# Fitting a nanobody to a MaoC-like protein

The nanobody covers a patch of β-strands and adjoining loop on a MaoC-like domain-containing protein from the Patescibacteria group. This surface mixes small polar, hydrophobic and charged side chains. All structures and outcomes here are computed, not measured.

Target: MKFEDINVGYETEPVLCSFSEEDIKAFAKLSGDQSPLHLDDGFARTKGYKGRLAHGLLVASKFSYLVGMVIPGKDSLYLSQNLNFHRPILAGEKFKVKGTVVSKSESTKIVEIKMEIFDSEGRVAVEGRALVKII

Starting nanobody: QVQLQESGGGSVQAGGSLRLSCVASGSNIRLVGVDWYRQAPGKQRELVAGIMGERYTAYGDFVKGRFTISRDNAKNTVYLQMDSLKPEDTAVYYCAAIIAEGDRPSKEYWGHGTQVTVSS

Co-folded model of the target and the binder:
Amino acid sequence: MKFEDINVGYETEPVLCSFSEEDIKAFAKLSGDQSPLHLDDGFARTKGYKGRLAHGLLVASKFSYLVGMVIPGKDSLYLSQNLNFHRPILAGEKFKVKGTVVSKSESTKIVEIKMEIFDSEGRVAVEGRALVKII
Amino acid sequence: QVQLQESGGGSVQAGGSLRLSCVASGSNIRLVGVDWYRQAPGKQRELVAGIMGERYTAYGDFVKGRFTISRDNAKNTVYLQMDSLKPEDTAVYYCAAIIAEGDRPSKEYWGHGTQVTVSS
């Protein structure tokens, strides 16, 4: 999208996502985070969860999809992202990712995007705000 | 009510310095970004400098390193340090701020302007 076509208040269509056990294993290998909370269902159950959890940052990686593919897309540079993790996402759990444009700066060509992930029960699991430059 | 106040304008001789301030006030506000514009009589308004977030800045081409934009988050204030001033910098300087109130989408607010006069 061109900078001038991005409007404050625009909301992306929510995107349905999930991560398999294989996806989580691949991220564990790539990131080096081999915590049994993410790799061992038995261990996760001892901590009160129904099974292993996707890494919080793996779940949040769908915000990179929003920036790179949806808003603003290919002509963008991801500058910053804050994150709050409210609830876990289980292996195989369906979740939704949504972005909302909350401000834009004409001088810097930067947009601020509020980003949210909703778990399978519709509750906010991850949220944060990004600054993205249109290049 | 969100309010935006410029200050720091005045008269100075060429080669001098001024520091403009743009202060945002209100209940439960966050200063997202600030742009400084200027307008001389008979000319179009032009961008001087902008800051988005804590550190993402832009400057108008005419600035050529003479001005520096910065912010103090504790005071919801953005500064424009203007050094090596020239007579052609004479204008009314305006701040335009992007301000969020609580969880609402942010809005743009404009100050009333502050006069900068640079004499030779």
């Amino acid at each position: 999208m061109k900078f001038e076509d991005i409007n404050v208040g625009y909301e992306t269509e929510p995107v349905l996502c999930s991560f398999s056990e294989e996806d989580i294993k691949a991220f564990a290998k790539l990131s080096g985070d081999q915590s049994p909370l993410h790799l061992d269902d038995g261990f996760a159950r001892t901590k009160g969860y129904k099974g292993r959890l996707a890494h919080g940052l793996l779940v949040a990686s769908k915000f990179s999809y929003l920036v790179g593919m949806v808003i603003p897309g290919k002509d963008s540079l991801y500058l910053s992202q804050n994150l709050n993790f409210h609830r876990p996402i289980l292996a195989g759990e369906k979740f939704k990712v949504k972005g909302t444009v909350v401000s834009k700066s004409e001088s810097t060509k930067i947009v601020e995007i509020k980003m949210e992930i909703f778990d399978s029960e519709g509750r906010v699991a991850v949220e944060g705000r990004a600054l993205v430059k249109i290049i | 009510q969100v309010q935006l106040q410029e200050s720091g304008g005045g008269s100075v001789q060429a080669g001098g310095s001024l520091r403009l301030s743009c202060v945002a006030s209100g209940s439960n506000i966050r200063l997202v970004g600030v742009d400084w514009y200027r307008q001389a009589p008979g000319k179009q308004r032009e961008l001087v400098a902008g800051i988005m977030g804590e550190r993402y800045t832009a400057y108008g081409d005419f600035v050529k390193g003479r001005f520096t934009i910065s912010r103090d988050n504790a005071k919801n204030t953005v500064y424009l340090q203007m050094d090596s001033l020239k007579p052609e910098d004479t204008a009314v300087y305006y701040c335009a701020a992007i301000i969020a109130e609580g969880d609402r989408p942010s809005k743009e607010y404009w100050g009333h302007g502050t006069q900068v006069t640079v004499s030779s």

Numbering is sequential along each chain, not by an antibody scheme. Each step mutates the parent, the best nanobody so far, and only a variant that ranks better replaces it.

## Step 1

Q: Asp35 in CDR1 hydrogen-bonds to target Ser107, while Gly50 in CDR2 grazes target Ser107 and Thr108. What do Asp35→His and Gly50→His do together?

A: The variant ranks far worse and has no reliable pose. Two rings may crowd the target loop, though their effects cannot be separated.

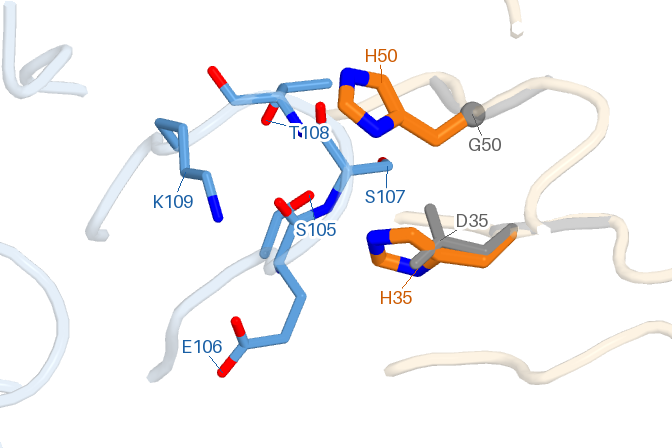
Asp35→His and Gly50→His are overlaid on the parent's pose near target Ser107 and Thr108, with old side chains gray, new ones orange and target residues blue. These views use one predicted model apiece and draw its polar contacts as dashes; the text goes by what most predictions agree on, which may be fewer bonds.

## Step 2

Q: In CDR2, Gly53 brushes target Leu131, while Tyr56 packs against target Leu79, Ile110 and Leu131 and hydrogen-bonds to the Leu79 backbone. How do Gly53→Met and Tyr56→Asp fare?

A: They are predicted to weaken binding greatly, and the nanobody's placement becomes uncertain. Putting a charge on a hydrophobic patch is plausibly costly, but methionine may contribute too.

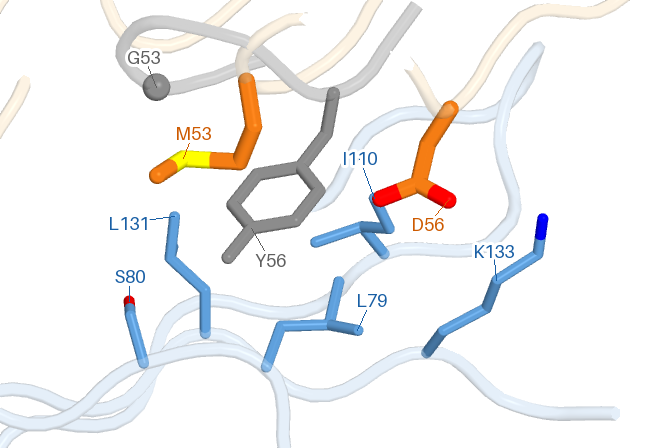
Tyr56→Asp and Gly53→Met appear beside target Leu79, Ile110 and Leu131.

## Step 3

Q: Pro105 in CDR3 makes only glancing contact with target Val102. What follows from Pro105→Leu?

A: The modelled interface improves, and this variant becomes the parent. Leucine rests against target Val8, Gly9 and Val102, while binder Ser106 gains packing and a hydrogen bond with target Ser103. The longer side chain probably covers a nonpolar patch that proline hardly reaches.

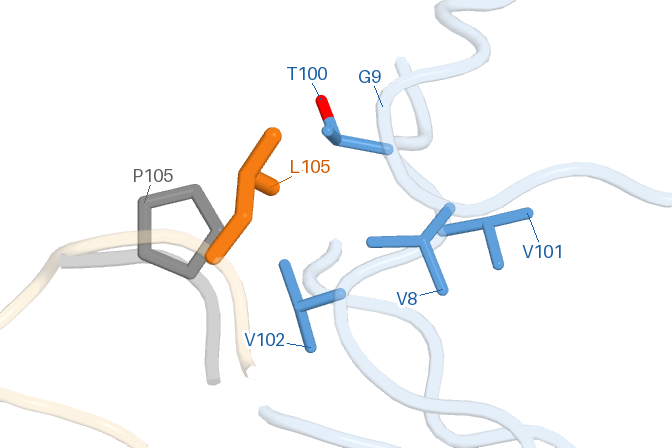
Pro105→Leu is shown with target Val8, Gly9 and Val102.

## Step 4

Q: Val32 in CDR1 skims target Ser103 and Glu112. Ser106 in CDR3 hydrogen-bonds to the target's Val102 backbone and Ser103, also packing against the latter. What happens with Val32→Lys and Ser106→Phe?

A: The result is a poorer predicted binder. Lys32 forms a salt bridge with target Glu112, but binder Arg30 loses its own. Phe106 packs against target Val102 and Ser103 yet keeps only the backbone-to-backbone hydrogen bond, and binder Leu105 leaves target Gly9. Competition for the glutamate or loss of the hydroxyl could be responsible.

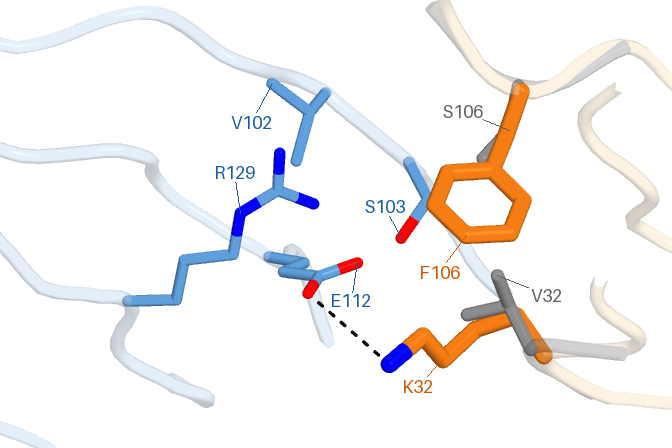
Ser106→Phe and Val32→Lys appear with target Val102, Ser103 and Glu112.

## Step 5

Q: Gly50 in CDR2 lightly touches target Ser107 and Thr108. How does Gly50→Tyr compare?

A: It ranks far worse, with no dependable binding geometry. There is probably too little room for a ring against this loop.

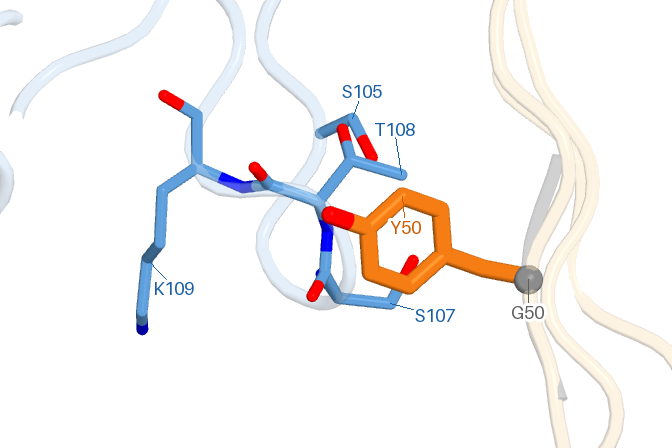
Gly50→Tyr is overlaid on the parent's pose near target Ser107 and Thr108.

## Step 6

Q: Arg30 in CDR1 forms a salt bridge with target Glu112, close to the like charge of target Arg129. What does Arg30→Lys do?

A: It is predicted to weaken binding. Lysine finds no lasting contact, although binder Ala58 now meets target Ser107. Arginine's longer reach and broad guanidinium group may be needed for the bridge.

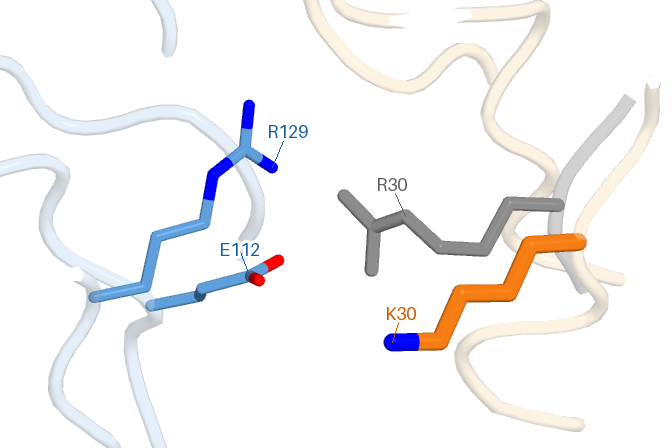
Arg30→Lys is shown with target Glu112 and Arg129.

## Step 7

Q: Gly50 in CDR2 sits just within reach of target Ser107 and Thr108. How does Gly50→Ala fare?

A: This is a better predicted binder and the new parent. Alanine still only grazes those residues, while binder Arg30 gains packing against target Arg129. The local contacts do not explain the gain, though a methyl group might steady the nanobody's strand.

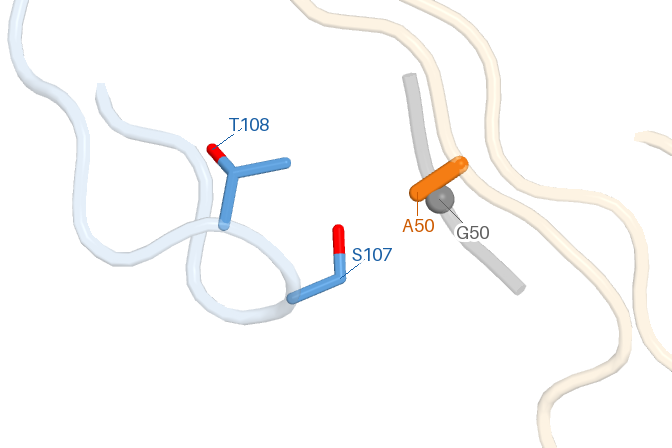
Gly50→Ala appears beside target Ser107 and Thr108.

## Step 8

Q: Asp35 in CDR1 hydrogen-bonds to target Ser107. What is the effect of Asp35→Tyr?

A: The modelled interface deteriorates sharply, leaving no trustworthy pose. Tyrosine is likely too bulky to replace a short hydrogen-bond acceptor here.

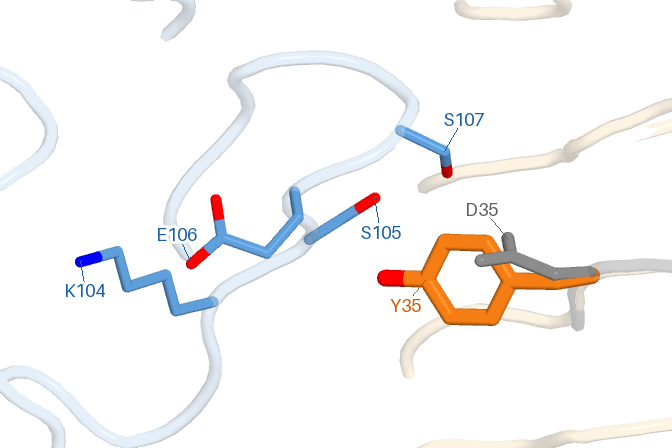
Asp35→Tyr is overlaid on the parent's pose near target Ser105, Glu106 and Ser107.

## Step 9

Q: Ala50 in CDR2 brushes target Ser107 and Thr108. What comes of Ala50→Thr?

A: The variant is a far poorer predicted binder and cannot be placed with confidence. Together with the histidine and tyrosine variants, this suggests a space too tight even for a small branched side chain.

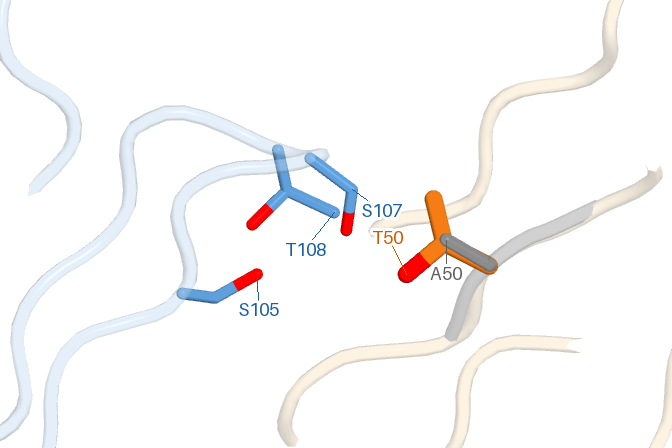
Ala50→Thr is overlaid on the parent's pose near target Ser105, Ser107 and Thr108.

## Step 10

Q: Met52 in CDR2 lies against target Ser105, Thr108 and Ile110. How does Met52→Gln perform?

A: It is predicted to weaken binding severely, and no clear pose emerges. Glutamine has a similar length, so its polar amide is the likely mismatch beside the target's isoleucine.

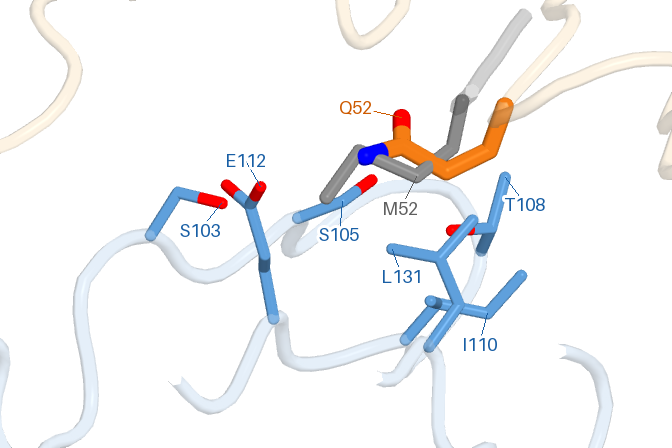
Met52→Gln is shown with target Ser105, Thr108 and Ile110.

## Step 11

Q: Ile98 in CDR3 rests on target Ser105. What does Ile98→Val change?

A: The design ranks worse. Valine makes only faint contact with target Ser103 and Lys104, and seems too short to preserve the original packing.

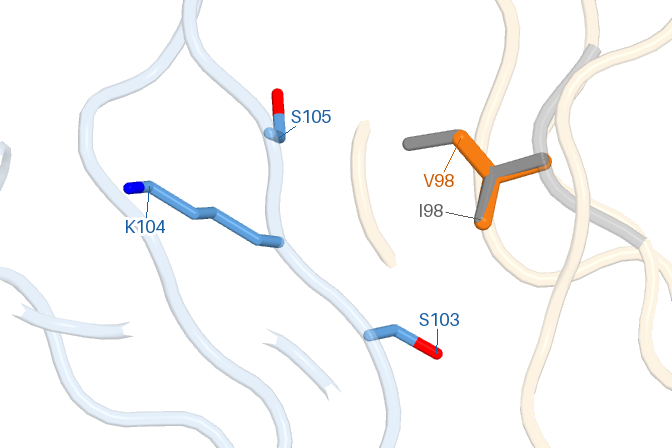
Ile98→Val appears with target Ser103, Lys104 and Ser105.

## Step 12

Q: Tyr56 in CDR2 covers target Leu79, Ile110 and Leu131 and hydrogen-bonds to the Leu79 backbone. What happens with Tyr56→Leu?

A: A much poorer predicted binder results, its pose unresolved. Hydrophobicity alone appears insufficient, since leucine lacks both the flat ring and the hydroxyl.

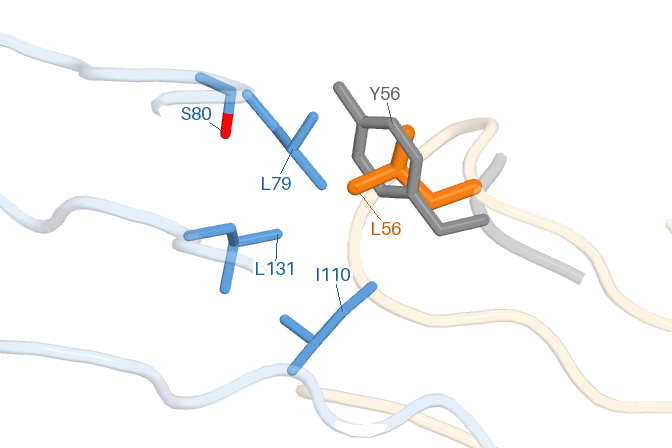
Tyr56→Leu is shown beside target Leu79, Ile110 and Leu131.

## Step 13

Q: The parent's Tyr56 holds the same contacts with target Leu79, Ile110 and Leu131. How does Tyr56→Arg fare?

A: It ranks far worse, without a convincing pose. Arginine is long and can donate hydrogen bonds, but its flexible, charged side chain probably cannot stand in for a ring on this patch.

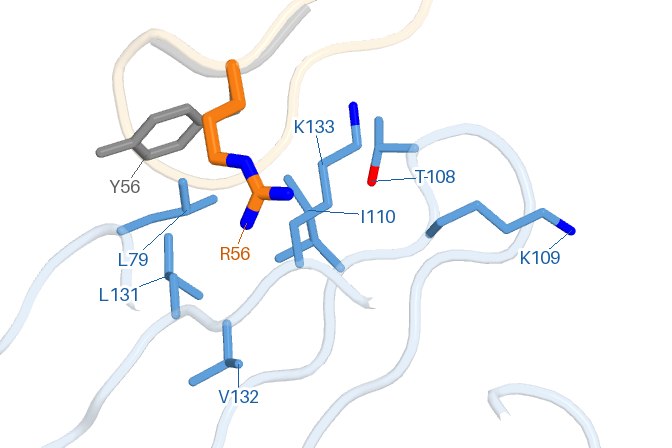
Tyr56→Arg is overlaid on the parent's pose near target Leu79, Ile110 and Leu131.

## Step 14

Q: Ile98 in CDR3 packs against target Ser105. What follows from Ile98→Asp?

A: The modelled interface deteriorates. Aspartate hydrogen-bonds to target Ser103, and binder Val32 settles against target Ser103 and Glu112. However, binder Leu105 and Ser106 lose their packing with target Val102 and Ser103, respectively. The new contacts apparently do not repay the looser fit of CDR3.

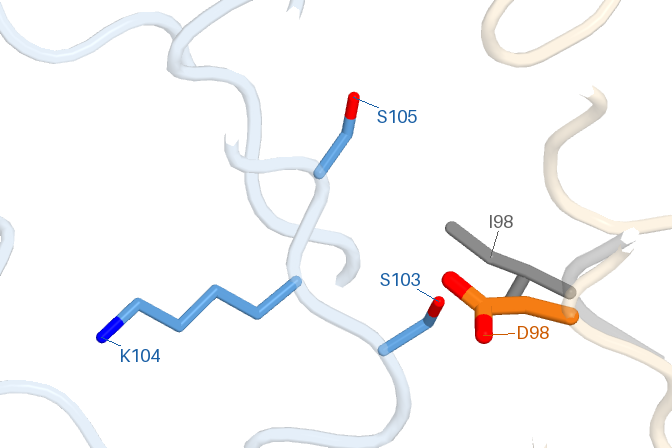
Ile98→Asp appears beside target Ser103, Lys104 and Ser105.

## Step 15

Q: With Ala50 in the parent, Arg30 in CDR1 both pairs with target Glu112 and leans on target Arg129. What does Arg30→Lys do in this setting?

A: The variant ranks far worse. Lysine again has no stable partner, and binder Ser106 loses its contacts with target Ser103 and its side-chain hydrogen bond to the target Val102 backbone. Arginine may therefore help position the wider interface.

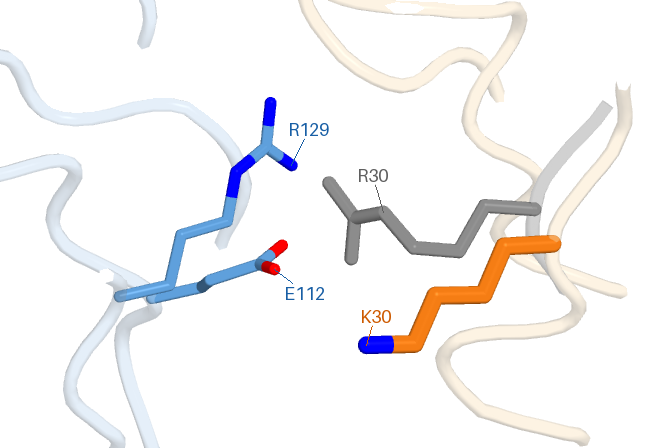
Arg30→Lys is drawn with target Glu112 and Arg129.

## Step 16

Q: Neither Arg104 nor Glu108 in CDR3 consistently touches the target. What is the effect of Arg104→Gly with Glu108→Lys?

A: The pair is predicted to strengthen binding and is carried forward. Neither new residue makes a lasting target contact, so contacts offer no explanation. Altered charge or loop flexibility could matter, and neither mutation can be credited alone.

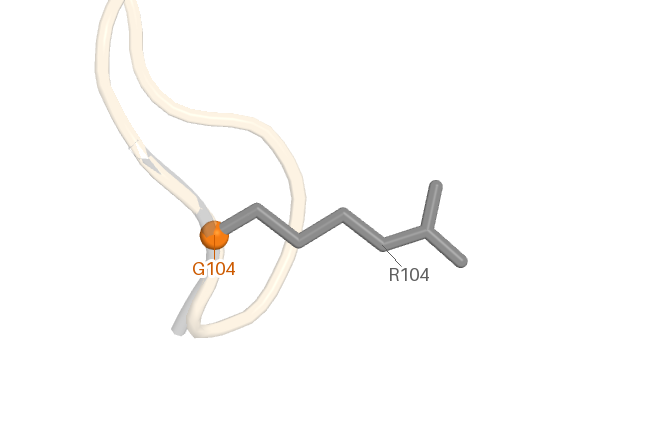
Arg104→Gly is shown with no target residue near enough to draw.

## Step 17

Q: Met52 in CDR2 contacts target Ser105, Thr108 and Ile110, and Ile98 in CDR3 meets the same Ser105. How do Met52→Asn and Ile98→Pro fare?

A: The modelled interface deteriorates greatly, and the pose is uncertain. A shorter, polar asparagine may forfeit packing and proline may distort the backbone, but their shares are unknown.

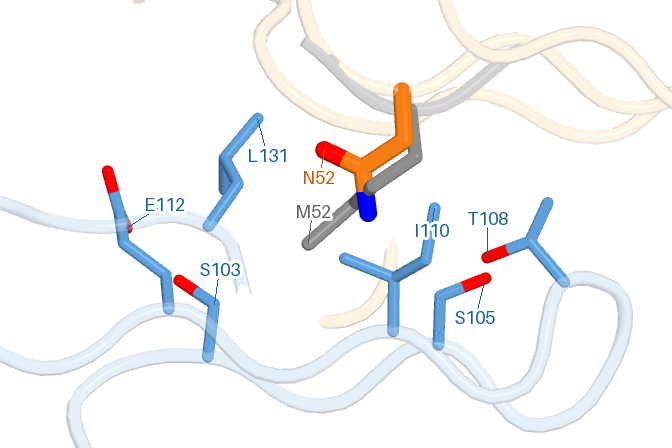
Met52→Asn is overlaid on the parent's pose near target Ser105, Thr108 and Ile110.

## The resulting design

The best design comes from step 16 and ranks far better than the start, with a confidently predicted interface. It carries Gly50→Ala, Arg104→Gly, Pro105→Leu and Glu108→Lys.

Final nanobody: QVQLQESGGGSVQAGGSLRLSCVASGSNIRLVGVDWYRQAPGKQRELVAAIMGERYTAYGDFVKGRFTISRDNAKNTVYLQMDSLKPEDTAVYYCAAIIAEGDGLSKKYWGHGTQVTVSS

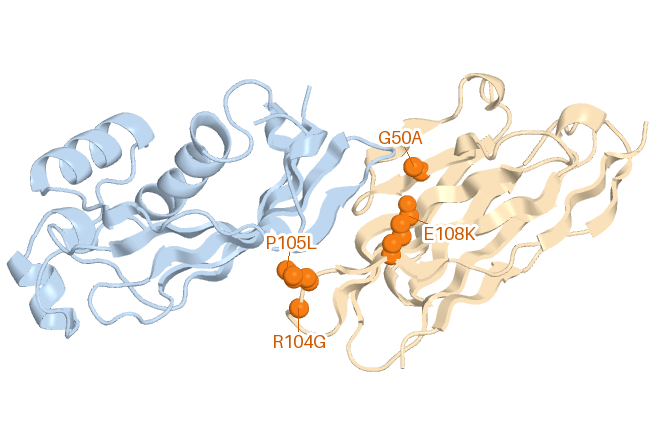
The final complex shows the target in pale blue and the nanobody in pale orange, with side chains that differ from the start as orange spheres.

## What this target wants from a binder

The predictions favor nonpolar cover in two places. Binder Tyr56 and Met52 cover the area around target Ile110, with the tyrosine also hydrogen-bonding to the target Leu79 backbone. Binder Leu105 covers target Val8, Gly9 and Val102. Nearby, binder Ile98 suits target Ser105 better than the shorter residues tried.

The favored polar contacts are binder Arg30 with target Glu112, binder Asp35 with target Ser107, and binder Ser106 with target Val102 and Ser103, although Ser106 is never mutated alone. Framework Leu47 also rests on target Ser107 but is untested. Binder Gly104 and Lys108 are supported only as a pair.

The models argue against rings at binder position 35, residues larger than alanine at 50, polar amides at 52 and nonaromatic replacements at 56. Even conservative swaps such as Arg30→Lys and Ile98→Val carry a predicted cost, which suggests that reach and shape matter here alongside chemical class.